# Designing a minibinder against a BC1872 family protein

The target is a BC1872 family protein from Bacillaceae.

Target sequence: MENCWSKMTVEEKNLVIARDVLRFKCFETIEGLNWYRKHYDLGQWRYFTRLSDAIDLSERMLKGSSIDFQVLISKDKYEITIITAKDKTPLFKTEGSTLPEVICLAALYLNDIAIEYCSLPIK

Starting binder sequence: QNEIIINWRFDPGKKGGGEIDEEAIRSLLELLEVIFAKNPEDREDILKIMRKLEKRYKLSEEVKKALERLKKKLRKSKR

Co-folded model of the target and the binder:
Amino acid sequence: MENCWSKMTVEEKNLVIARDVLRFKCFETIEGLNWYRKHYDLGQWRYFTRLSDAIDLSERMLKGSSIDFQVLISKDKYEITIITAKDKTPLFKTEGSTLPEVICLAALYLNDIAIEYCSLPIK
Amino acid sequence: QNEIIINWRFDPGKKGGGEIDEEAIRSLLELLEVIFAKNPEDREDILKIMRKLEKRYKLSEEVKKALERLKKKLRKSKR
């Protein structure tokens, strides 16, 4: 059975990350959604597809935290495991076809956003 | 089996520190090298990530050498 996250478009996934995980405000432009924090235009972030944006997301999730990400790369998939930094205890594990995808899924977990019940973005 | 850990522990108190976690940076560089081998089209994003690391952190000579080695790989494959 498909979950709400898997039914989202790429743009909807990016919005959920920016709005619900990072708590940015966003504004729609002719080129897509732009993200703001306070007075600063952060531009267009594509957490689900752009590697550099996904790595920035992971940095934000890990900074000052007691957890690390562990990534296993194989021929056909990426696995991400959230572990405690101190004793390497696994807390959450998931997989996907790309690194940005598994980082987004880990970020959702860390912010208690269930993929089965994610709100669809307002268009 | 290729296992790569991204470690972003940059808080002074996280591991008794105050020091930059250079192992986390080296792990990220290993990850980026594997990603590049699988997806050469990520070249520009990988370069962007590397520039951010150099800008944000005071890096040891060991880490700087690792960065330069990866940059050379990215430049050679363009040709």

All structures and outcomes here are computed predictions, untested by experiment.

## W8Y+A37E+I49V+K78M

Binder W8, on the first strand, rests against target I55 and S58, while I49, on the second helix, touches target L51, S52 and I55. Binder A37 and K78 make no lasting contact.

Predicted binding is essentially unchanged, so the starting design remains the parent sequence. Y8 hydrogen-bonds to target S58 and pairs its backbone with F69, but the shorter V49 loses target L51. A gain and a loss may be cancelling.

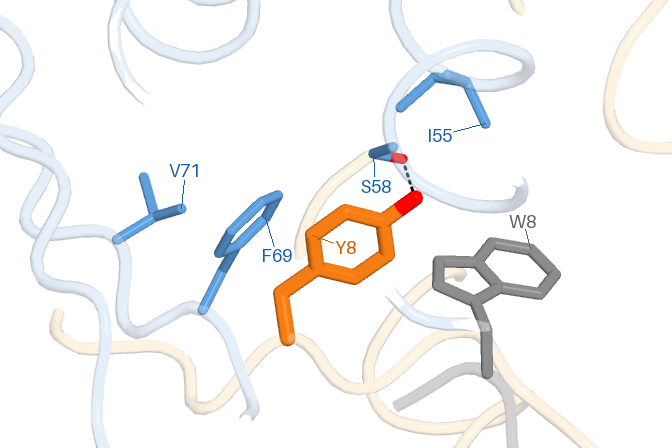
W8Y near target I55, S58 and F69, with the old side chain gray, the new one orange and target residues blue. In every panel, a dashed line is a polar contact in that particular model; some don't hold up in repeat predictions, and the text doesn't count them.

## W8Y+N39Y

The same change to W8 comes with one at N39, a binder loop residue that only grazes target Y78.

The modelled interface deteriorates, and the pair is dropped. Y8 makes the same contacts as before, and Y39 now leans on target Y78. The contacts do not explain the decline.

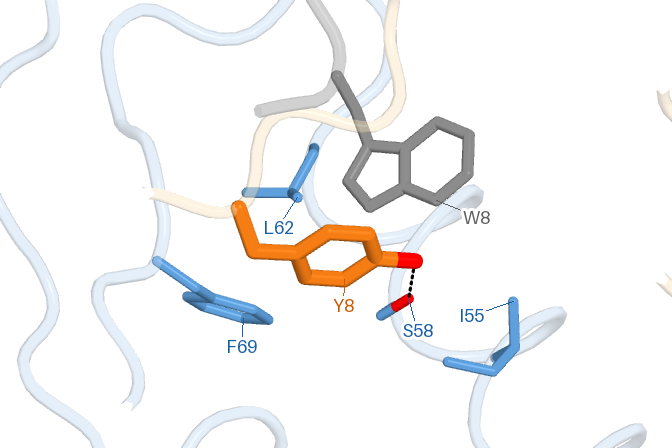
W8Y beside target I55, S58, L62 and F69.

## I5L+W8Y

Here W8Y accompanies a change along the same strand at I5, which lies against target Q70.

This variant is predicted to boost binding and becomes the parent sequence. L5 reaches target L72 as well as Q70, and Y8 adds target L62 to its S58 and F69 contacts. The strand probably seats better, though the changes share the credit, since W8Y brought no net gain with its earlier partners.

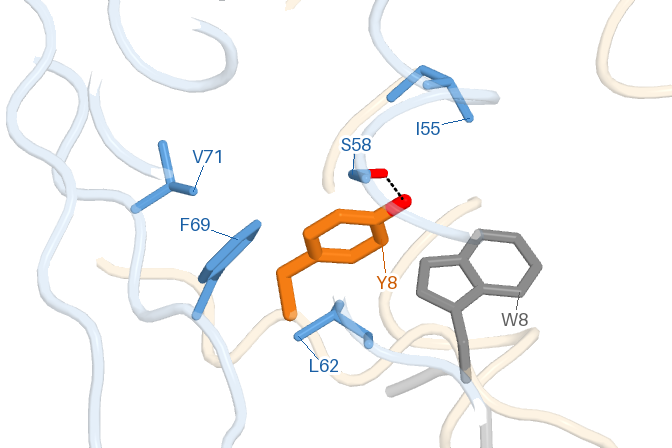
W8Y among target S58, L62, F69 and V71.

## E22D+K52R

Binder E22, in the first helix, has no stable partner on the target. K52, in the second, forms a salt bridge with target D56.

The modelled interface improves again, and both changes are kept. R52 lies against target D56, bridges to E59 and hydrogen-bonds to the S52 backbone, while D22 stays out of contact. Arginine's broad charged group plausibly suits this acidic helix face, although the change is not tested alone.

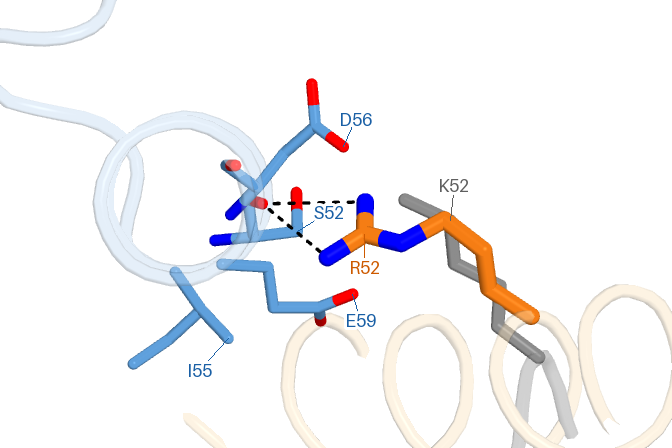
K52R with target S52, D56 and E59.

## I4V+R9F+F10V+L28D

Binder I4 pairs its backbone with target I73. In the loop after the strand, R9 touches target D68 and F10 covers target E59, L62 and K63. L28, on the first helix, meets target I55.

The variant is predicted to diminish binding sharply and is discarded. V4 keeps its pairing, but F9 moves to target I55 and the F69 backbone, V10 shifts to target D68, and Y8 loses target S58. The strand's end seems to slip out of register. D28 also gives up target I55, a poor partner for a charge.

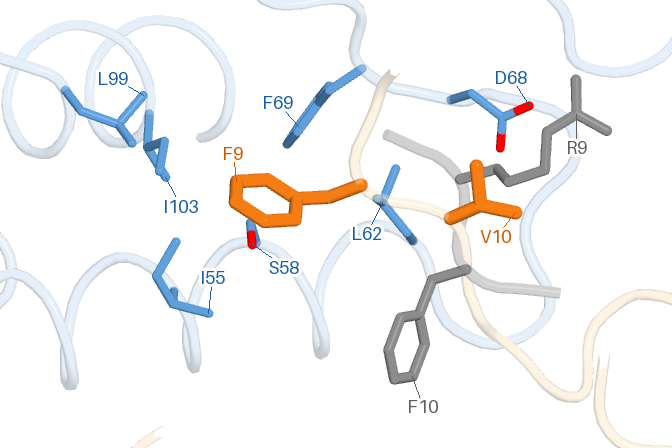
R9F+F10V around target I55, L62, D68 and F69.

## N7S+Y8H+L31R+R52L

Binder N7 hydrogen-bonds to target Q70, and Y8 engages target S58, L62 and F69. L31, on the first helix, touches target V71 and L99, and R52 holds target S52, D56 and E59.

The modelled interface deteriorates severely, so the parent sequence stands. No reliable pose emerges from which to read contacts. Putting a charge into a hydrophobic patch while removing one from an acidic patch is a plausible cause, but the strand changes may contribute too.

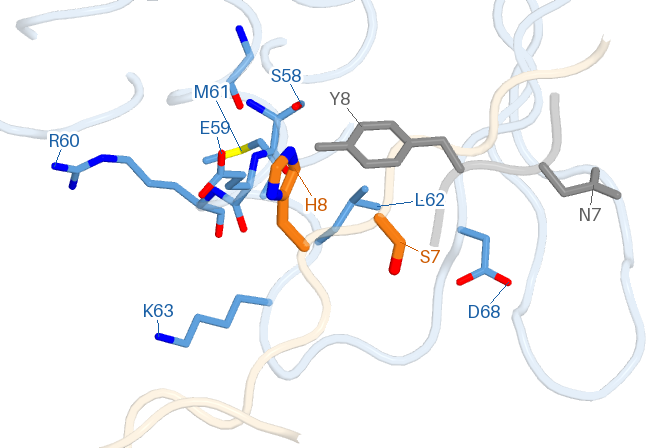
N7S+Y8H overlaid on the parent sequence's pose, near target I55, S58 and L62.

## I4M+Y57Q

Binder I4 contacts target I73 through its backbone, and Y57, just past the second helix, hydrogen-bonds to target E59.

Together these changes are predicted to diminish binding greatly, and neither is kept. M4 preserves the pairing, but Q57 loses target E59 and binder R56 loses its salt bridge to target D56. Tyrosine may help organize this charged edge, or the strand may prefer a branched isoleucine.

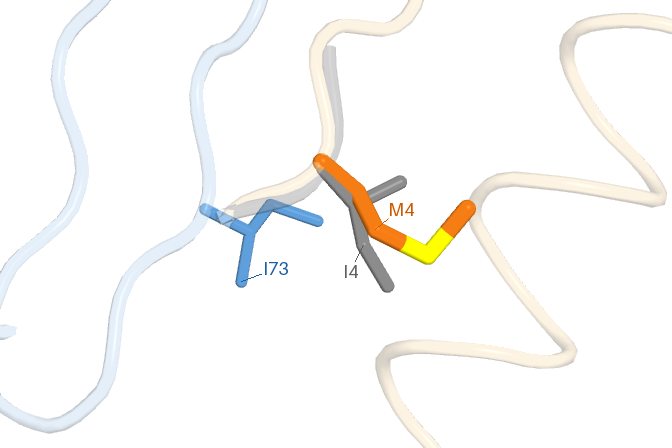
I4M next to target I73.

## L5M+D45R

Binder L5 now sits against target L72. D45, on the second helix, touches target L51 and S52 and hydrogen-bonds to the L51 backbone.

The modelled interface deteriorates, leaving the parent sequence in place. M5 touches target Q70 and L72, whereas R45 only rests on target L51. Aspartate can accept a hydrogen bond from an exposed backbone amide at the start of a helix, and arginine cannot, which may account for the loss.

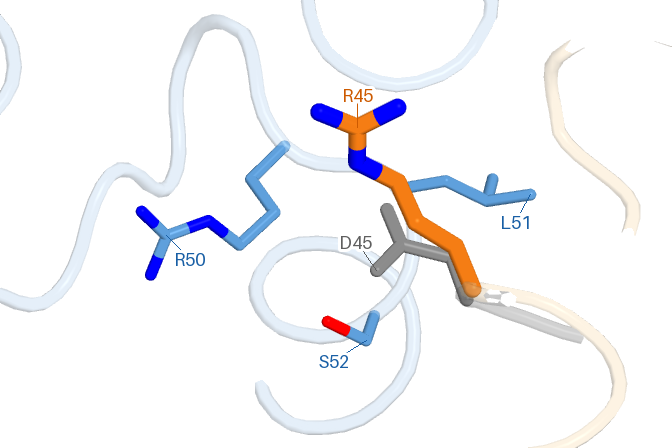
D45R beside target R50, L51 and S52.

## I49L+L53F

Both positions lie on the binder's second helix, where I49 spans target L51, S52 and I55, and L53 just brushes target E59.

The pair is predicted to diminish binding and is set aside. L49 loses target L51, F53 only skims target I55 and E59, and binder N39 loses its hydrogen bond to target Y78. Isoleucine's shape seems the better fit, and the added ring offers little in return.

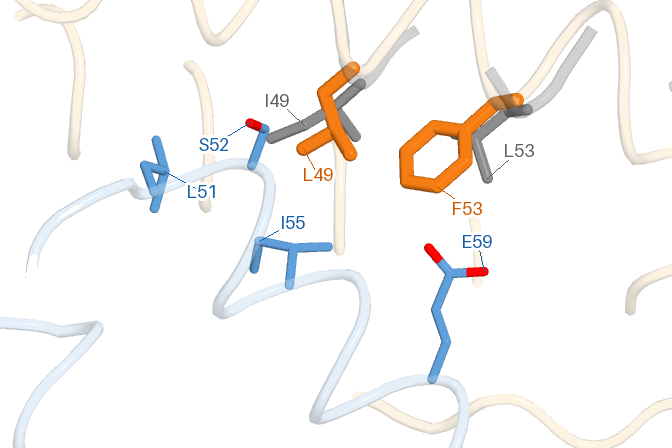
I49L+L53F facing target L51, S52, I55 and E59.

## I6V+F10M

Binder I6 pairs its backbone with target V71, while F10 lies across target E59, L62 and K63.

The modelled interface holds about level, and the parent sequence is retained. V6 keeps the pairing, and M10 still covers target E59 and L62. A flexible hydrophobic chain can apparently stand in for the ring.

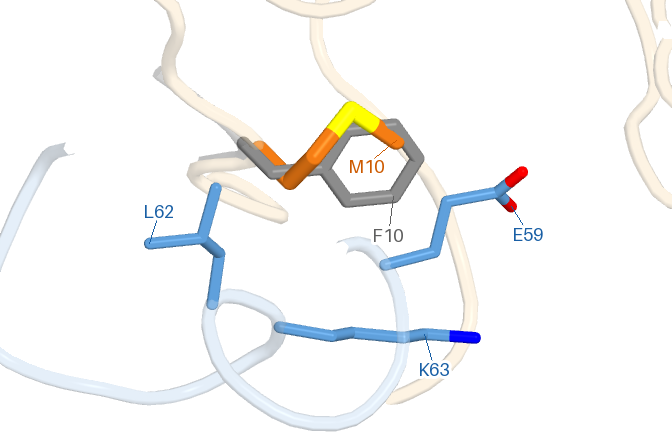
F10M with target E59, L62 and K63.

## F10E+L31R

This variant puts charges in place of binder F10, over target E59, L62 and K63, and binder L31, against target V71 and L99.

A large loss of binding is predicted, and the variant is dropped. The binder has no dependable placement. E10 would face the like charge of target E59, and R31 would enter a nonpolar patch. Both variants carrying L31R lose their pose, which casts suspicion on it without isolating it.

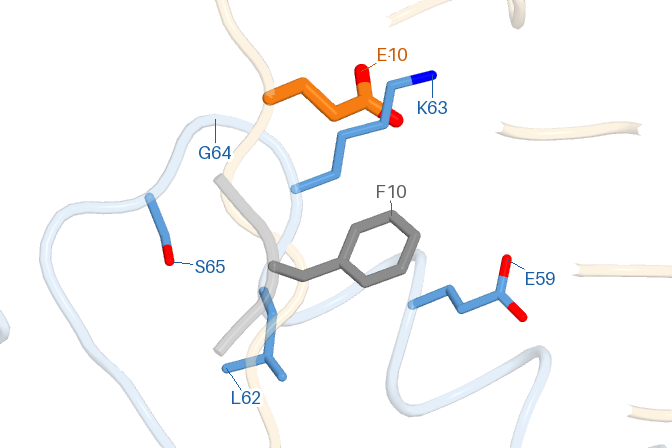
F10E superposed on the parent sequence's pose, near target E59, L62 and K63.

## P12K+R56K

P12, in the binder loop, touches target G64. R56, on the second helix, forms salt bridges with target D56 and E59.

Predicted binding barely moves, so neither change is adopted. K12 bridges to target D68 and hydrogen-bonds to the L62 and I67 backbones, while K56 retains only target E59. The loop's gain may be offset at the helix.

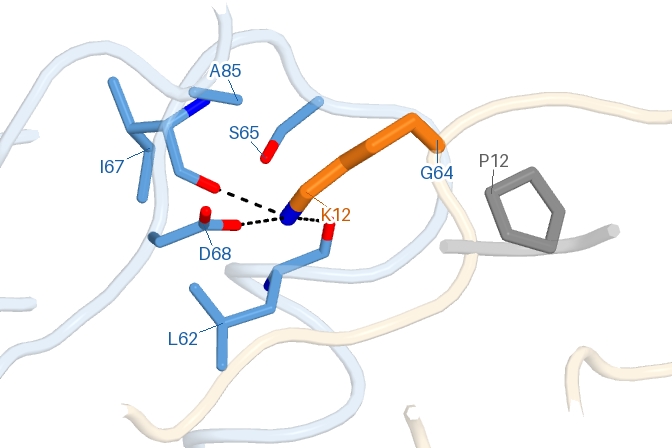
P12K near target L62, G64, I67 and D68.

## L28I+R56G

Binder L28 contacts target I55, and binder R56 pairs with the acidic target residues D56 and E59.

Here the modelled interface deteriorates, and the parent sequence stays. Neither I28 nor G56 holds a contact. Glycine removes the charge pairing and tends to destabilize helices, while isoleucine may lack leucine's reach.

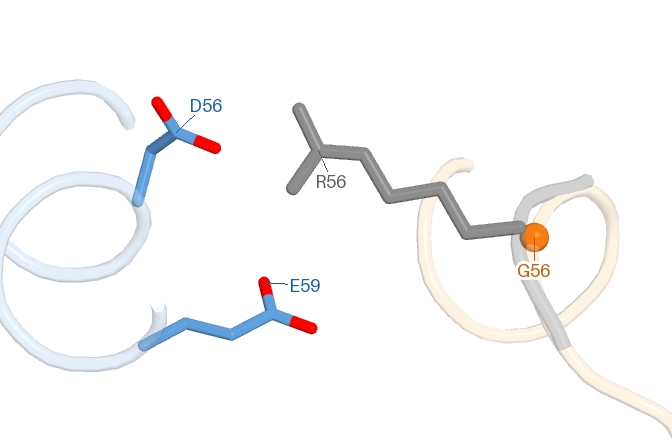
R56G opposite target D56 and E59.

## F10M+P12R+K48E+K65R

In the binder loop, F10 covers target E59, L62 and K63, and P12 touches target G64. K48, on the second helix, meets target S52, and K65, on the third, makes no steady contact.

The combination is predicted to boost binding and becomes the new parent sequence. M10 and E48 keep their predecessors' contacts, and R65 stays clear. R12 bridges to target D68 and touches A85, while binder D11 gains a salt bridge to target K63 and a backbone bond to G64. A better anchored loop is a likely reason, though no single change can claim it.

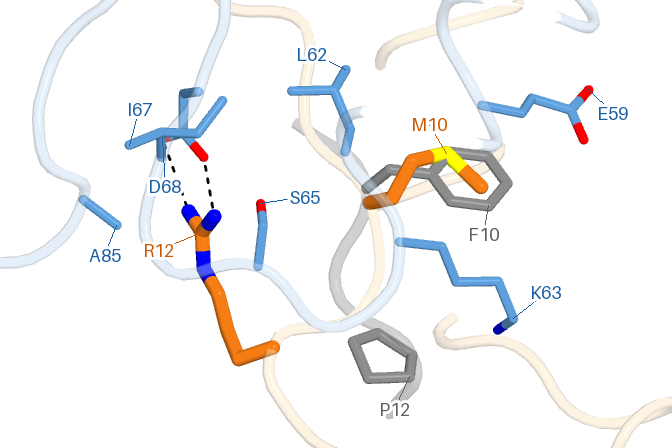
F10M+P12R among target E59, L62, K63, D68 and A85.

## R12Q+I35M+K38V+D42M

Binder R12 holds target D68 and A85. On the first helix, I35 touches target L51 and L99, and K38 lies along target Y78 and hydrogen-bonds to the S74 backbone. Binder D42 rests on target L51.

The modelled interface deteriorates, and none of these is carried forward. M35 adds target I73 and Y78, V38 moves to target I73 and K75, and M42 keeps target L51. However, Q12 hardly reaches target D68, and the polar links from binder positions 11 and 38 disappear. The extra packing seems not to compensate.

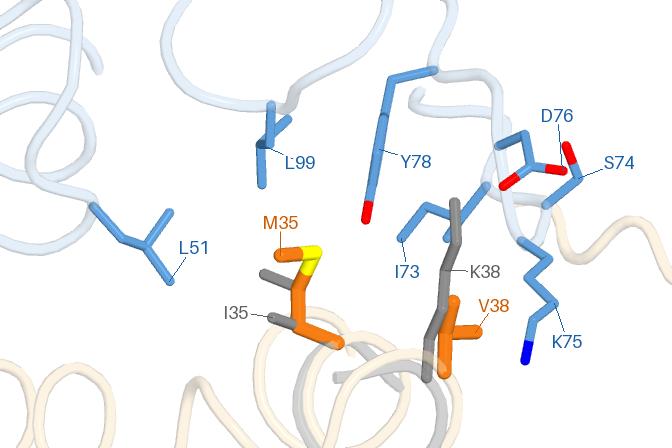
I35M+K38V near target L51, I73, S74, Y78 and L99.

## R12K+V34I

Binder R12 bridges to target D68, and V34, on the first helix, sits against target I73.

Binding is predicted to stay much the same, as does the parent sequence. K12 keeps the salt bridge and bonds to the target L62 and I67 backbones, and I34 keeps target I73. Either positive side chain appears to serve at position 12.

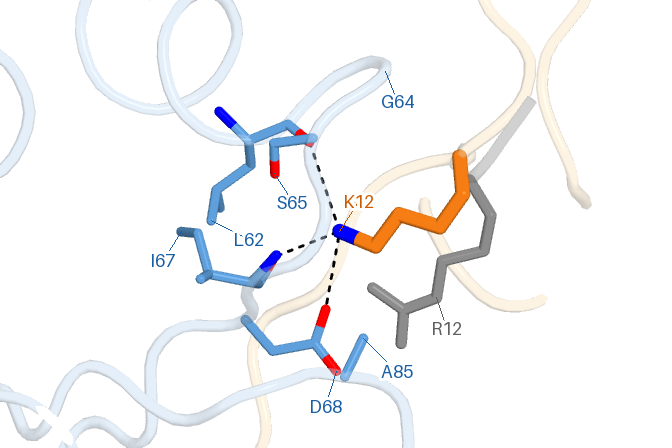
R12K with target L62, I67, D68 and A85.

## R12F+I49V

These changes replace binder R12, the partner of target D68 and A85, and binder I49, which spans target L51, S52 and I55.

They are predicted to diminish binding and are dropped. F12 turns toward target E59 and K63, binder D11 loses target K63 and G64, and V49 again misses target L51. As with glutamine, an uncharged residue replacing R12 may loosen the loop.

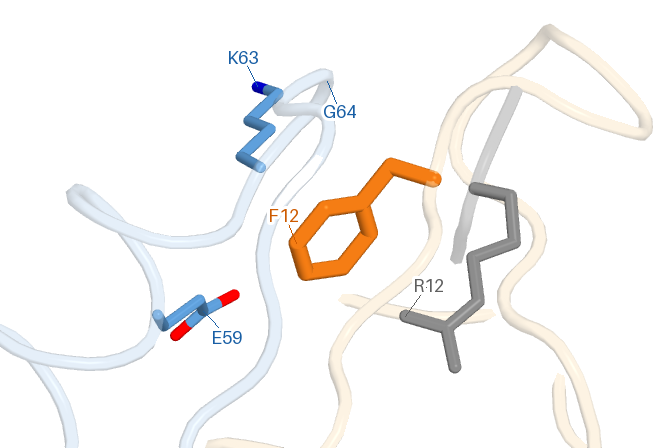
R12F beside target E59, K63 and G64.

## Y8F+I35W

Binder Y8 hydrogen-bonds to target S58 and touches L62 and F69. Binder I35 fits against target L51 and L99.

The modelled interface deteriorates markedly, and the parent sequence is unchanged. Without the hydroxyl, F8 loses the bond to target S58 and trades L62 for I55. W35 spreads onto target Y78, T98 and P100, possibly crowding the site despite its wider contact. Either change could be responsible.

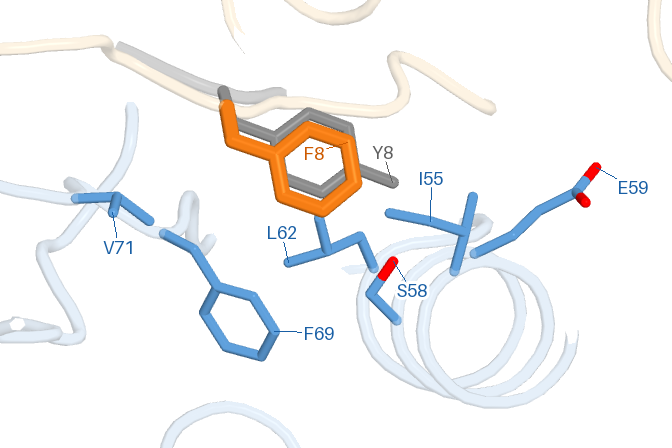
Y8F among target I55, S58, L62 and F69.

## What the target wants from a binder

The best design carries I5L+W8Y+F10M+P12R+E22D+K48E+K52R+K65R. It is predicted to bind far better than the start, with a confidently modelled interface.

Final binder sequence: QNEILINYRMDRGKKGGGEIDDEAIRSLLELLEVIFAKNPEDREDILEIMRRLEKRYKLSEEVKRALERLKKKLRKSKR

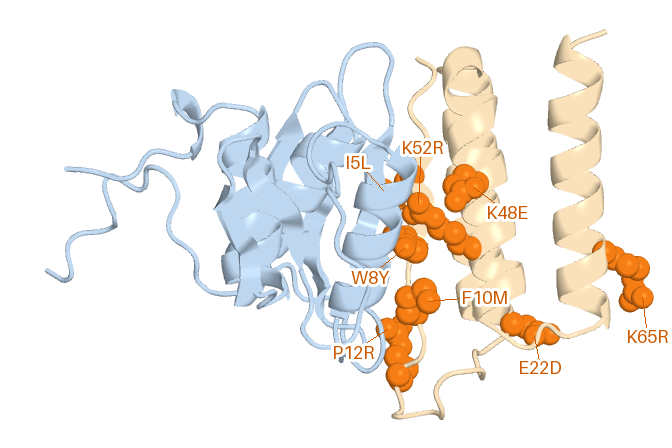
The final complex, with the target pale blue, the binder pale orange and side chains that differ from the start as orange spheres.

The predictions favor a binder strand whose positions 4, 6 and 8 pair with the backbone of target I73, V71 and F69, with leucine at 5 against target L72 and tyrosine at 8 bonding to target S58. In the following loop, they favor phenylalanine or methionine at 10 over target L62, aspartate at 11 by target K63, and arginine or lysine at 12 for target D68.

On the binder helices, medium-sized aliphatic residues at 28, 31, 34, 35 and 49 suit the hydrophobic surface of target L51, I55, V71, I73 and L99. Around that patch, the models favor binder K38 by target S74, D45 by target L51, and positive charges at 52 and 56, together with Y57, facing target D56 and E59.

The changes to avoid, inferred from combined variants, are charges at binder positions 10, 28 or 31, tryptophan at 35, and trading the polar links at 8, 12, 38, 45 or 57 for side chains that cannot make them. More contact alone does not reliably improve predicted binding.